The target is a DUF6471 domain-containing protein from Betaproteobacteria: MNRSPSKSVLLPQSYEAWELTAKELIETEMMRRNIRYKELSRMLEKVGIEESPGQINRKVNRKRFSAAFLLACLVAMGAKTISLE

The starting binder is a 125-residue nanobody: EVQLVESGGGVVQPGRSLRLSCAASGFTVSRANMHWVRQAPGKGLEWIGNIIQSGITNYNPSLKSLVTISRDDSTNTLYLQMNSLRAEDTAIYYCARVADDDEVDEDADGIQAYWGKGTLVTVSS

Predicted complex (target, then binder):
């Protein structure tokens, strides 16, 4: 008997929905840690990645960024794991 | 016009539970990245958690066992369930909706969001 049924997670059903999920992963960590784009830009610079705050803003909101950009952002902000459910 | 209205705050005794509501208009709550954030007197903002479009929830590790975020599409409302309330949970509680890409100021230094006015929760004996 399932005793925790109140929440339902629907896997993304399109490429665009997966892009939104990737954007939301970055947004979640930024909100969790109160990190703004200038600060994230400096964090990325420390790992050899040049992205201005404006470039980061545009990439995140247009949802068109590489897996490497995603991983670097998450790791730079200190994320050790991500939740996909 | 996007609007968020929090409710359900008030004075509660320690150890009690409370459910806050965030009534949304101008968008569908289940199509947005929705957050709860609080601010205790004299302190900065503290992120409580979020629920993203797919329904995945994330929580501040320090609050994880004490809070649950949910939403209801039929009433277009976001909820925050808080249990075992203590004096340190006294704060103004805000809900927030992350702006869509067509609403974003490209010169902004942070995630842009629509915020409610907040609802005050006071935990006091």
């Amino acid at each position: 008997m399932n005793r925790s049924p109140s929440k339902s997670v629907l896997l993304p059903q399109s490429y665009e929905a997966w892009e939104l999920t990737a954007k939301e992963l970055i947004e979640t960590e930024m909100m969790r840690r109160n990190i703004r784009y200038k600060e994230l830009s400096r964090m990325l610079e420390k790992v050899g990645i040049e992205e201005s705050p404006g470039q980061i803003n545009r990439k995140v909101n247009r949802k068109r960024f590489s897996a490497a950009f995603l991983l670097a952002c998450l790791v730079a902000m200190g994320a050790k794991t991500i939740s996909l459910e | 016009e996007v609007q968020l209205v929090e409710s359900g705050g008030g004075v509660v005794q320690p150890g009690r539970s409370l459910r806050l509501s965030c009534a949304a208009s101008g968008f569908t709550v289940s199509r947005a990245n929705m957050h709860w954030v609080r601010q205790a007197p004299g302190k900065g903002l503290e992120w409580i958690g979020n629920i993203i479009q797919s329904g995945i929830t994330n929580y501040n590790p320090s609050l994880k066992s004490l809070v649950t975020i949910s939403r209801d599409d039929s009433t277009n409302t976001l909820y925050l369930q808080m249990n075992s309330l203590r004096a340190e949970d006294t704060a103004i509680y805000y809900c927030a909706r992350v702006a869509d890409d067509d609403e974003v100021d490209e010169d902004a230094d942070g995630i842009q969001a629509y915020w409610g006015k907040g609802t005050l929760v006071t935990v006091s004996s």

The site is largely helical. The target's L20 to R32 stretch presents the acidic E24 and E27 alongside T28, M30 and M31. Around it lie the target's R36, Y37 and K38, a polar, basic patch from N57 to K63, and loop residues near both ends of the chain. Numbering is sequential along each chain and follows no antibody scheme.

At the start, the nanobody's CDR1 and CDR2 loops and framework W47 cover the target from E24 to R32, while CDR3 reaches toward the target's K38 and K63. All structures and outcomes here come from computation, and none is measured. Each mutant is built on the best design so far, called the baseline, and compared with it.

With N33->L, predicted binding holds. In CDR1, N33 rests against the target's E24 and hydrogen-bonds to its E27. Leucine touches both glutamates but cannot make the bond, and the binder's I56 loses contact with target V9. The added packing may offset these losses. The starting design remains the baseline.

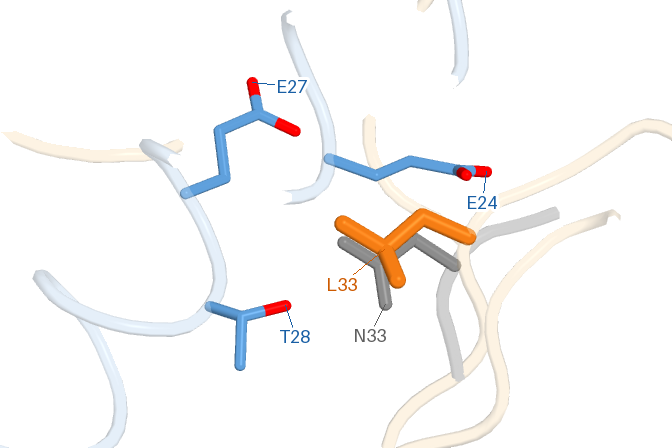
N33->L beside target E24, E27 and T28, with the old side chain in gray, the new one in orange and target residues in blue. Each close-up shows one of several predicted models, with close polar atoms joined by dashes; the text follows the consensus of the predictions, so the two can differ.

Summed up in a word, the prediction for N33->S, N58->L and A108->D is worse. In the baseline, N33 bonds to target E27, N58 in CDR2 lies against target T28, and the backbone of A108 in CDR3 bonds to target N57. The mutant cannot be placed reliably on the target, so there are no new contacts to show which change is responsible.

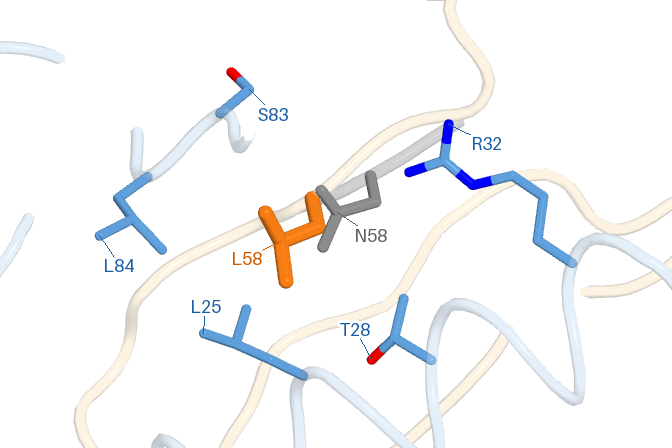
N58->L with target L25, T28, R32, S83 and L84.

The predicted affinity of the Q53->H, S54->Y and N58->L mutant comes out even with the baseline. All three changes are in CDR2. H53 keeps the backbone hydrogen bond to target E24, adds a side-chain bond to it and reaches target T21. Y54 trades a backbone bond with target L10 for packing against target P12 and A17, while L58 touches target S83 as well as T28. The binder's I56 loses the target's V9 and E85. Gains and losses seem to cancel, and nothing is kept.

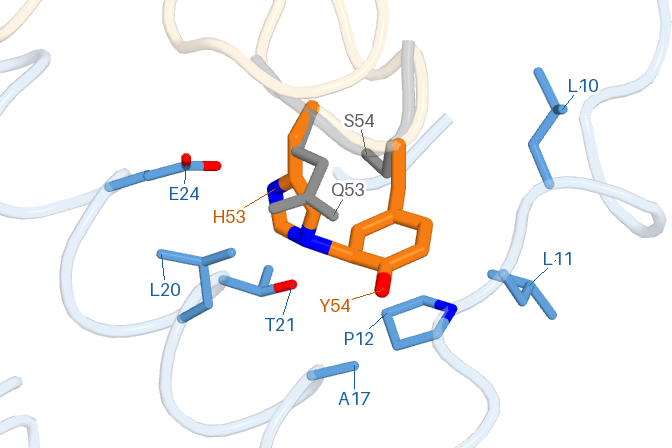
Q53->H and S54->Y near target L10, P12, A17, L20, T21 and E24.

The I52->Y mutant is set against the baseline, and its computed binding is indistinguishable. I52 in CDR2 leans on target E24, and tyrosine extends that contact to target L25. There appears to be room for a ring but no reward for one, so isoleucine stays.

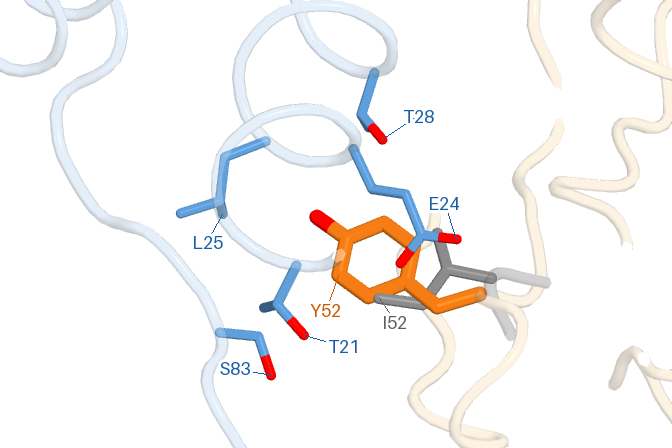
I52->Y among target T21, E24, L25, T28 and S83.

With V98->M, D101->S and E106->L, all in CDR3, predicted binding improves. V98 only grazes target E27, whereas the longer, flexible methionine lies against both E27 and M31 of the target. S101 still touches target N61 but gives up the salt bridge to target K63. L106 rests on target N57, without the glutamate's backbone bond there or its salt bridge to target R62. The binder also shifts, bringing its Q112 onto target R36 and Y37.

Exposed salt bridges often contribute little, because water competes for both charges, so the new packing may be worth more. The credit cannot be divided among the changes, and all three enter the baseline.

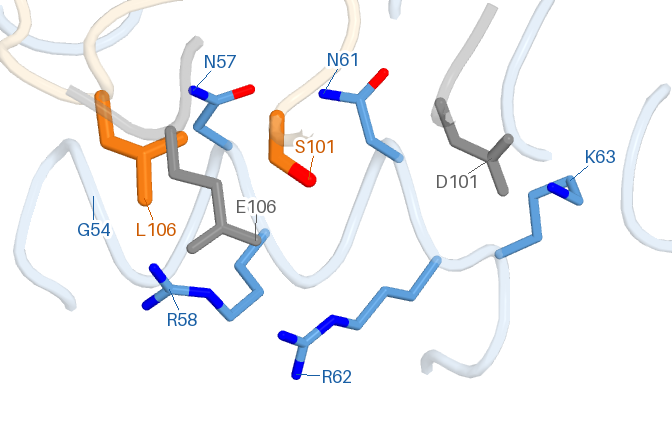
E106->L and D101->S facing target N57, R58, N61, R62 and K63.

In brief, the prediction for I52->K, Q53->Y and A108->Y is much worse. K52 remains against target E24 without forming a salt bridge, Y53 preserves the glutamine's contacts, and Y108 finds no lasting partner. The binder's L106 loses target N57, and its Q112 loses target R36. An unpaired lysine or a disturbed CDR3 could be costly, but the contacts do not account for so large a drop.

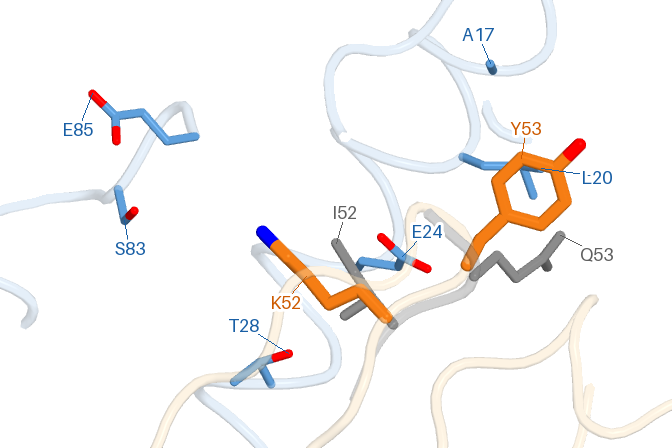
Q53->Y and I52->K with target A17, L20, E24 and T28.

The modelled affinity of the Q53->W, D109->Y and G110->W mutant comes out far behind the baseline. Beforehand, Q53 sits on target L20, while D109 and G110 in CDR3 skim target R36. No dependable complex emerges for the mutant. Large rings may be hard to fit, and replacing glycine restricts a loop's backbone, but both explanations are conjecture.

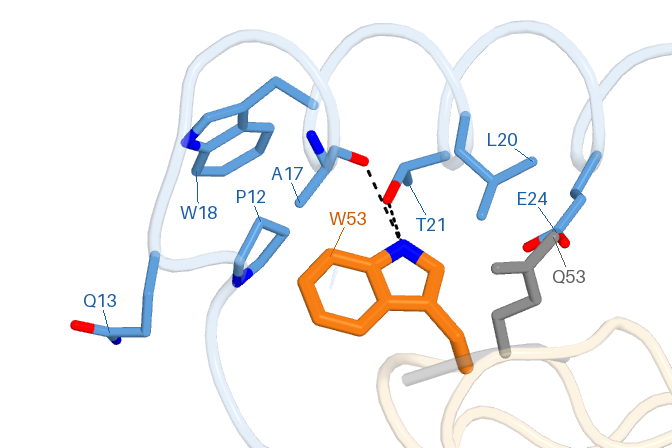
Q53->W near target P12, A17, W18, L20, T21 and E24.

N33->L is now set against the baseline carrying M98, S101 and L106, and its predicted binding is inferior. The hydrogen bond to target E27 disappears again, and this time leucine touches only target E24. The loss seems to go uncompensated, which could explain why a change that was neutral in one background is harmful in another.

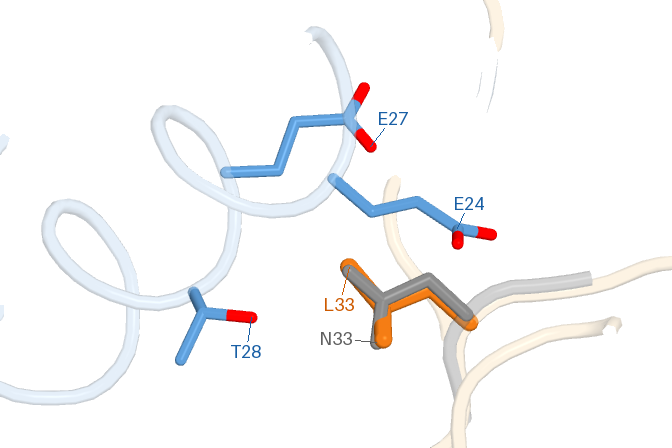
N33->L next to target E24, E27 and T28.

With H35->W, N50->T and D100->N, computed binding worsens sharply. In the baseline, H35 in CDR1 contacts target M31, N50 in CDR2 hydrogen-bonds to target T28, and D100 in CDR3 brushes target K23 and N61. The mutant has no trustworthy bound position. Tryptophan may crowd the middle of the interface, although its effect is not isolated.

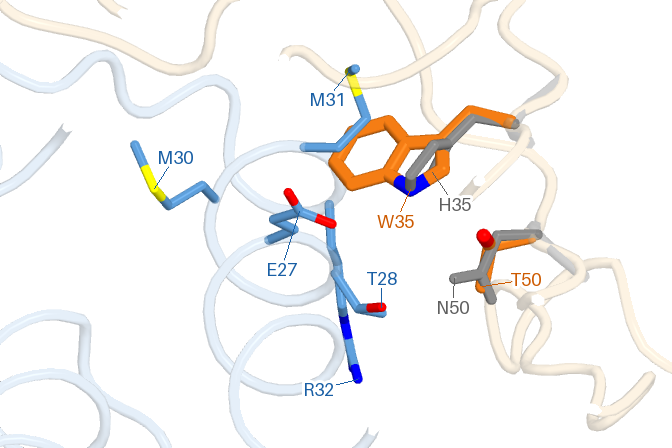
H35->W and N50->T laid onto the baseline pose, with target E27, T28, M30, M31 and R32.

In a word, N33->L, M98->E and D100->N together are predicted to be worse. E98 loses the methionine's contact with target M31 and puts a negative charge close to target E27. L33 cannot hydrogen-bond to that glutamate, and N100 makes no steady contact. Repulsion is a plausible cause, but N33->L alone already hurts this baseline.

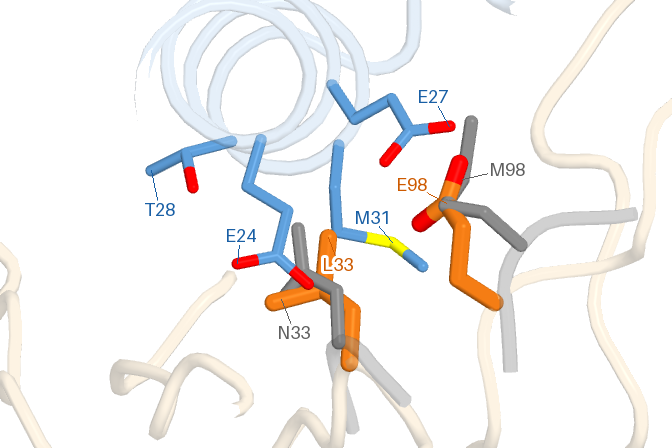
N33->L and M98->E opposite target E24, E27, T28 and M31.

The expected affinity of the S101->D, L106->P and A108->D mutant comes out behind the baseline. D101 restores the salt bridge to target K63, P106 contacts target R58 in place of N57, and D108 only skirts target Y37 and N57. CDR2 regains some of its original contacts, but the binder's Q112 leaves target R36 and Y37. Proline may constrain CDR3 unfavorably. Whatever the cause, recovering the salt bridge is not enough.

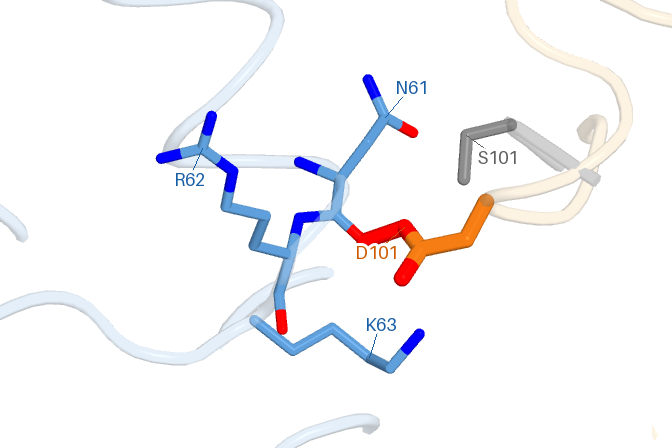
S101->D by target N61, R62 and K63, with the baseline binder laid onto the mutant's pose.

The N33->G, N58->L and D100->N mutant is compared with the baseline, and its predicted binding is far inferior. Glycine loses the bond to target E27 and hardly reaches target E24. L58 settles on target T28, while N100 has no stable partner. The binder moves, pulling its L106 and Q112 off the target. Emptying position 33 may remove support at the helix, though the other changes could contribute.

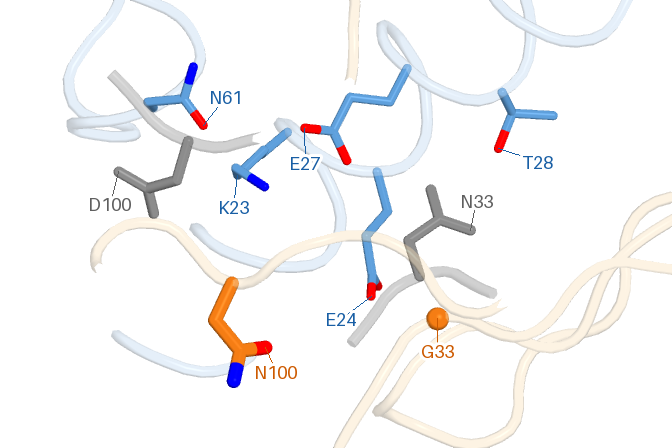
N33->G and D100->N with target K23, E24, E27, T28 and N61.

With A108->Q, D109->Q and Q112->Y, modelled binding worsens. In CDR3, Q108 loses the alanine's faint contact with target R36, and Q109 grazes that arginine but no longer target K38. Y112 lies on target M31, whereas Q112 meets target R36 and Y37. The new contact apparently does not repay a looser hold on that segment.

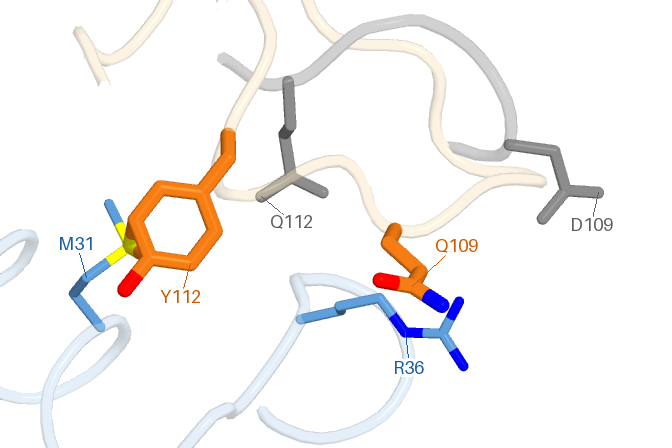
Q112->Y and D109->Q near target M31 and R36, with the baseline binder laid onto the mutant's pose.

The one-word prediction for N33->L, I52->L and A113->V is better. Both leucines lie against target E24, as their predecessors do, and the bond from position 33 to target E27 is lost. In CDR3, A113 scarcely reaches target M31, while valine makes full contact with it. The binder's Q112 loses target Y37.

Since N33->L alone hurts this baseline, the gain presumably depends on one or both of its companions. A branched nonpolar group against methionine is an appealing explanation, but no mutant tests it separately. All three changes join the baseline.

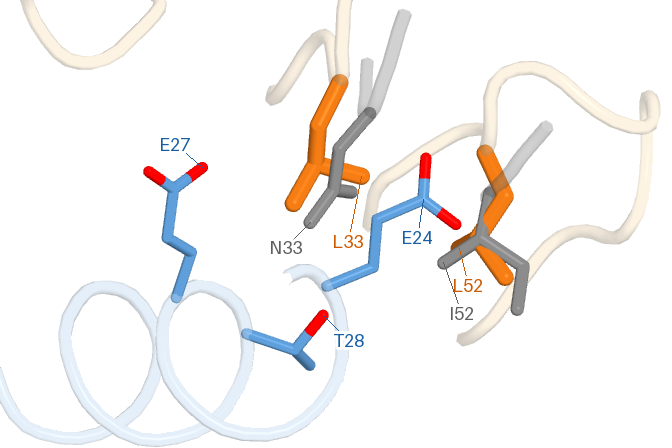
N33->L and I52->L beside target E24, E27 and T28.

The predicted affinity of the D109->Y mutant comes out far behind the baseline. D109 only lightly touches target K38. Tyrosine presses against that lysine, the binder shifts, and its D100 gains a salt bridge to target K23. These added contacts do not explain the drop. Perhaps a small acidic residue suits the positive surroundings of target R36 and K38, whereas a ring forces a poorer fit. The same change may have contributed to the earlier loss alongside W53 and W110.

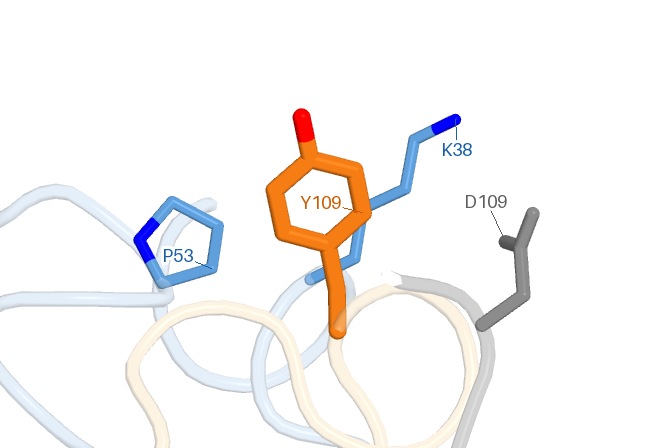
D109->Y with target K38 and P53, the baseline binder laid onto the mutant's pose.

The I56->L, A99->L and V113->Y mutant is set against the baseline, and its computed binding is inferior. Neither I56 nor A99 has a steady partner in this baseline, while L56 reaches target L10 and L99 grazes target N61. Y113 stays on target M31. The pose changes, and the binder's D100 and D102 form salt bridges with target K23 and R62, respectively. The contacts offer no clear cause, although tyrosine may be too bulky for the valine's place.

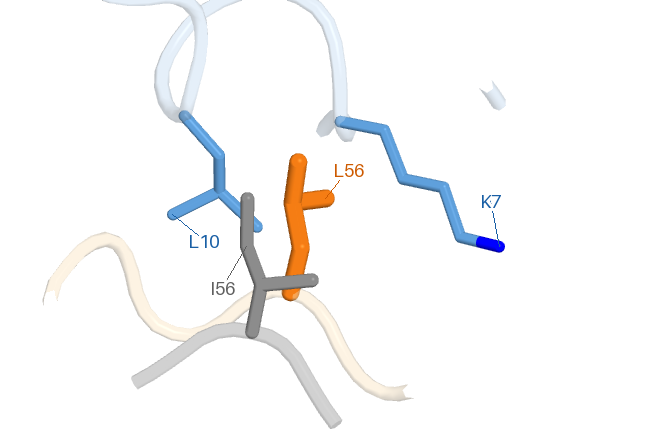
I56->L near target K7 and L10.

With N50->S, predicted binding improves. N50 hydrogen-bonds to target T28, which the shorter serine only just reaches. Nearby, however, the binder's L52 now meets target L25, and its N58 hydrogen-bonds to the backbone of target S83. The smaller side chain probably lets CDR2 settle more favorably. This change is made alone, so it earns the credit, and it is kept.

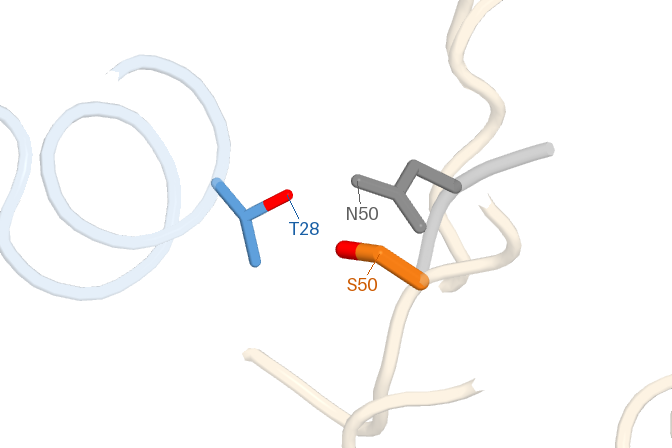
N50->S beside target T28.

The best design overall carries N33->L, N50->S, I52->L, V98->M, D101->S, E106->L and A113->V. It is predicted to bind far better than the start, and its interface is modelled with confidence.

Its sequence is: EVQLVESGGGVVQPGRSLRLSCAASGFTVSRALMHWVRQAPGKGLEWIGSILQSGITNYNPSLKSLVTISRDDSTNTLYLQMNSLRAEDTAIYYCARMADSDEVDLDADGIQVYWGKGTLVTVSS

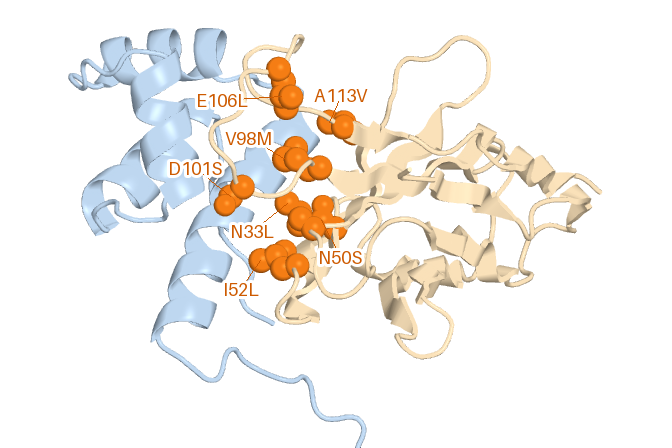
The whole final complex, with the target in pale blue, the binder in pale orange and side chains that differ from the start as orange spheres.

Against this target, the predictions favor close, largely nonpolar packing along the main helix. The binder's H35, M98, V113 and W115 gather around target M31, its W47 covers target T28 and R32, and its L33 and L52 lie against target E24. Medium-sized hydrophobic side chains suit binder positions 52, 98 and 113, though each arrives in a combined mutant and 52 also tolerates tyrosine. Leucine at 33 depends on its background, and at 50 serine is preferred to asparagine.

Polar residues hold the edges. The binder's Q53 hydrogen-bonds to target E24, its T57 and N58 to target S83, and its S101 to target N61. Binder D109 is worth preserving: in the final complex it bonds to the backbone of target Y37 and K38, while binder I111 rests against target M30, R36 and Y37.

The clearest thing to avoid is tyrosine at binder position 109. With less certainty, because the changes come in groups, the predictions also disfavor glutamate at 98, lysine at 52, glycine or serine at 33, and large rings at 35, 108, 110, 112 or 113. Extra salt bridges at the rim are no guarantee of better predicted binding, which seems to depend more on how well the loops fit around the helix.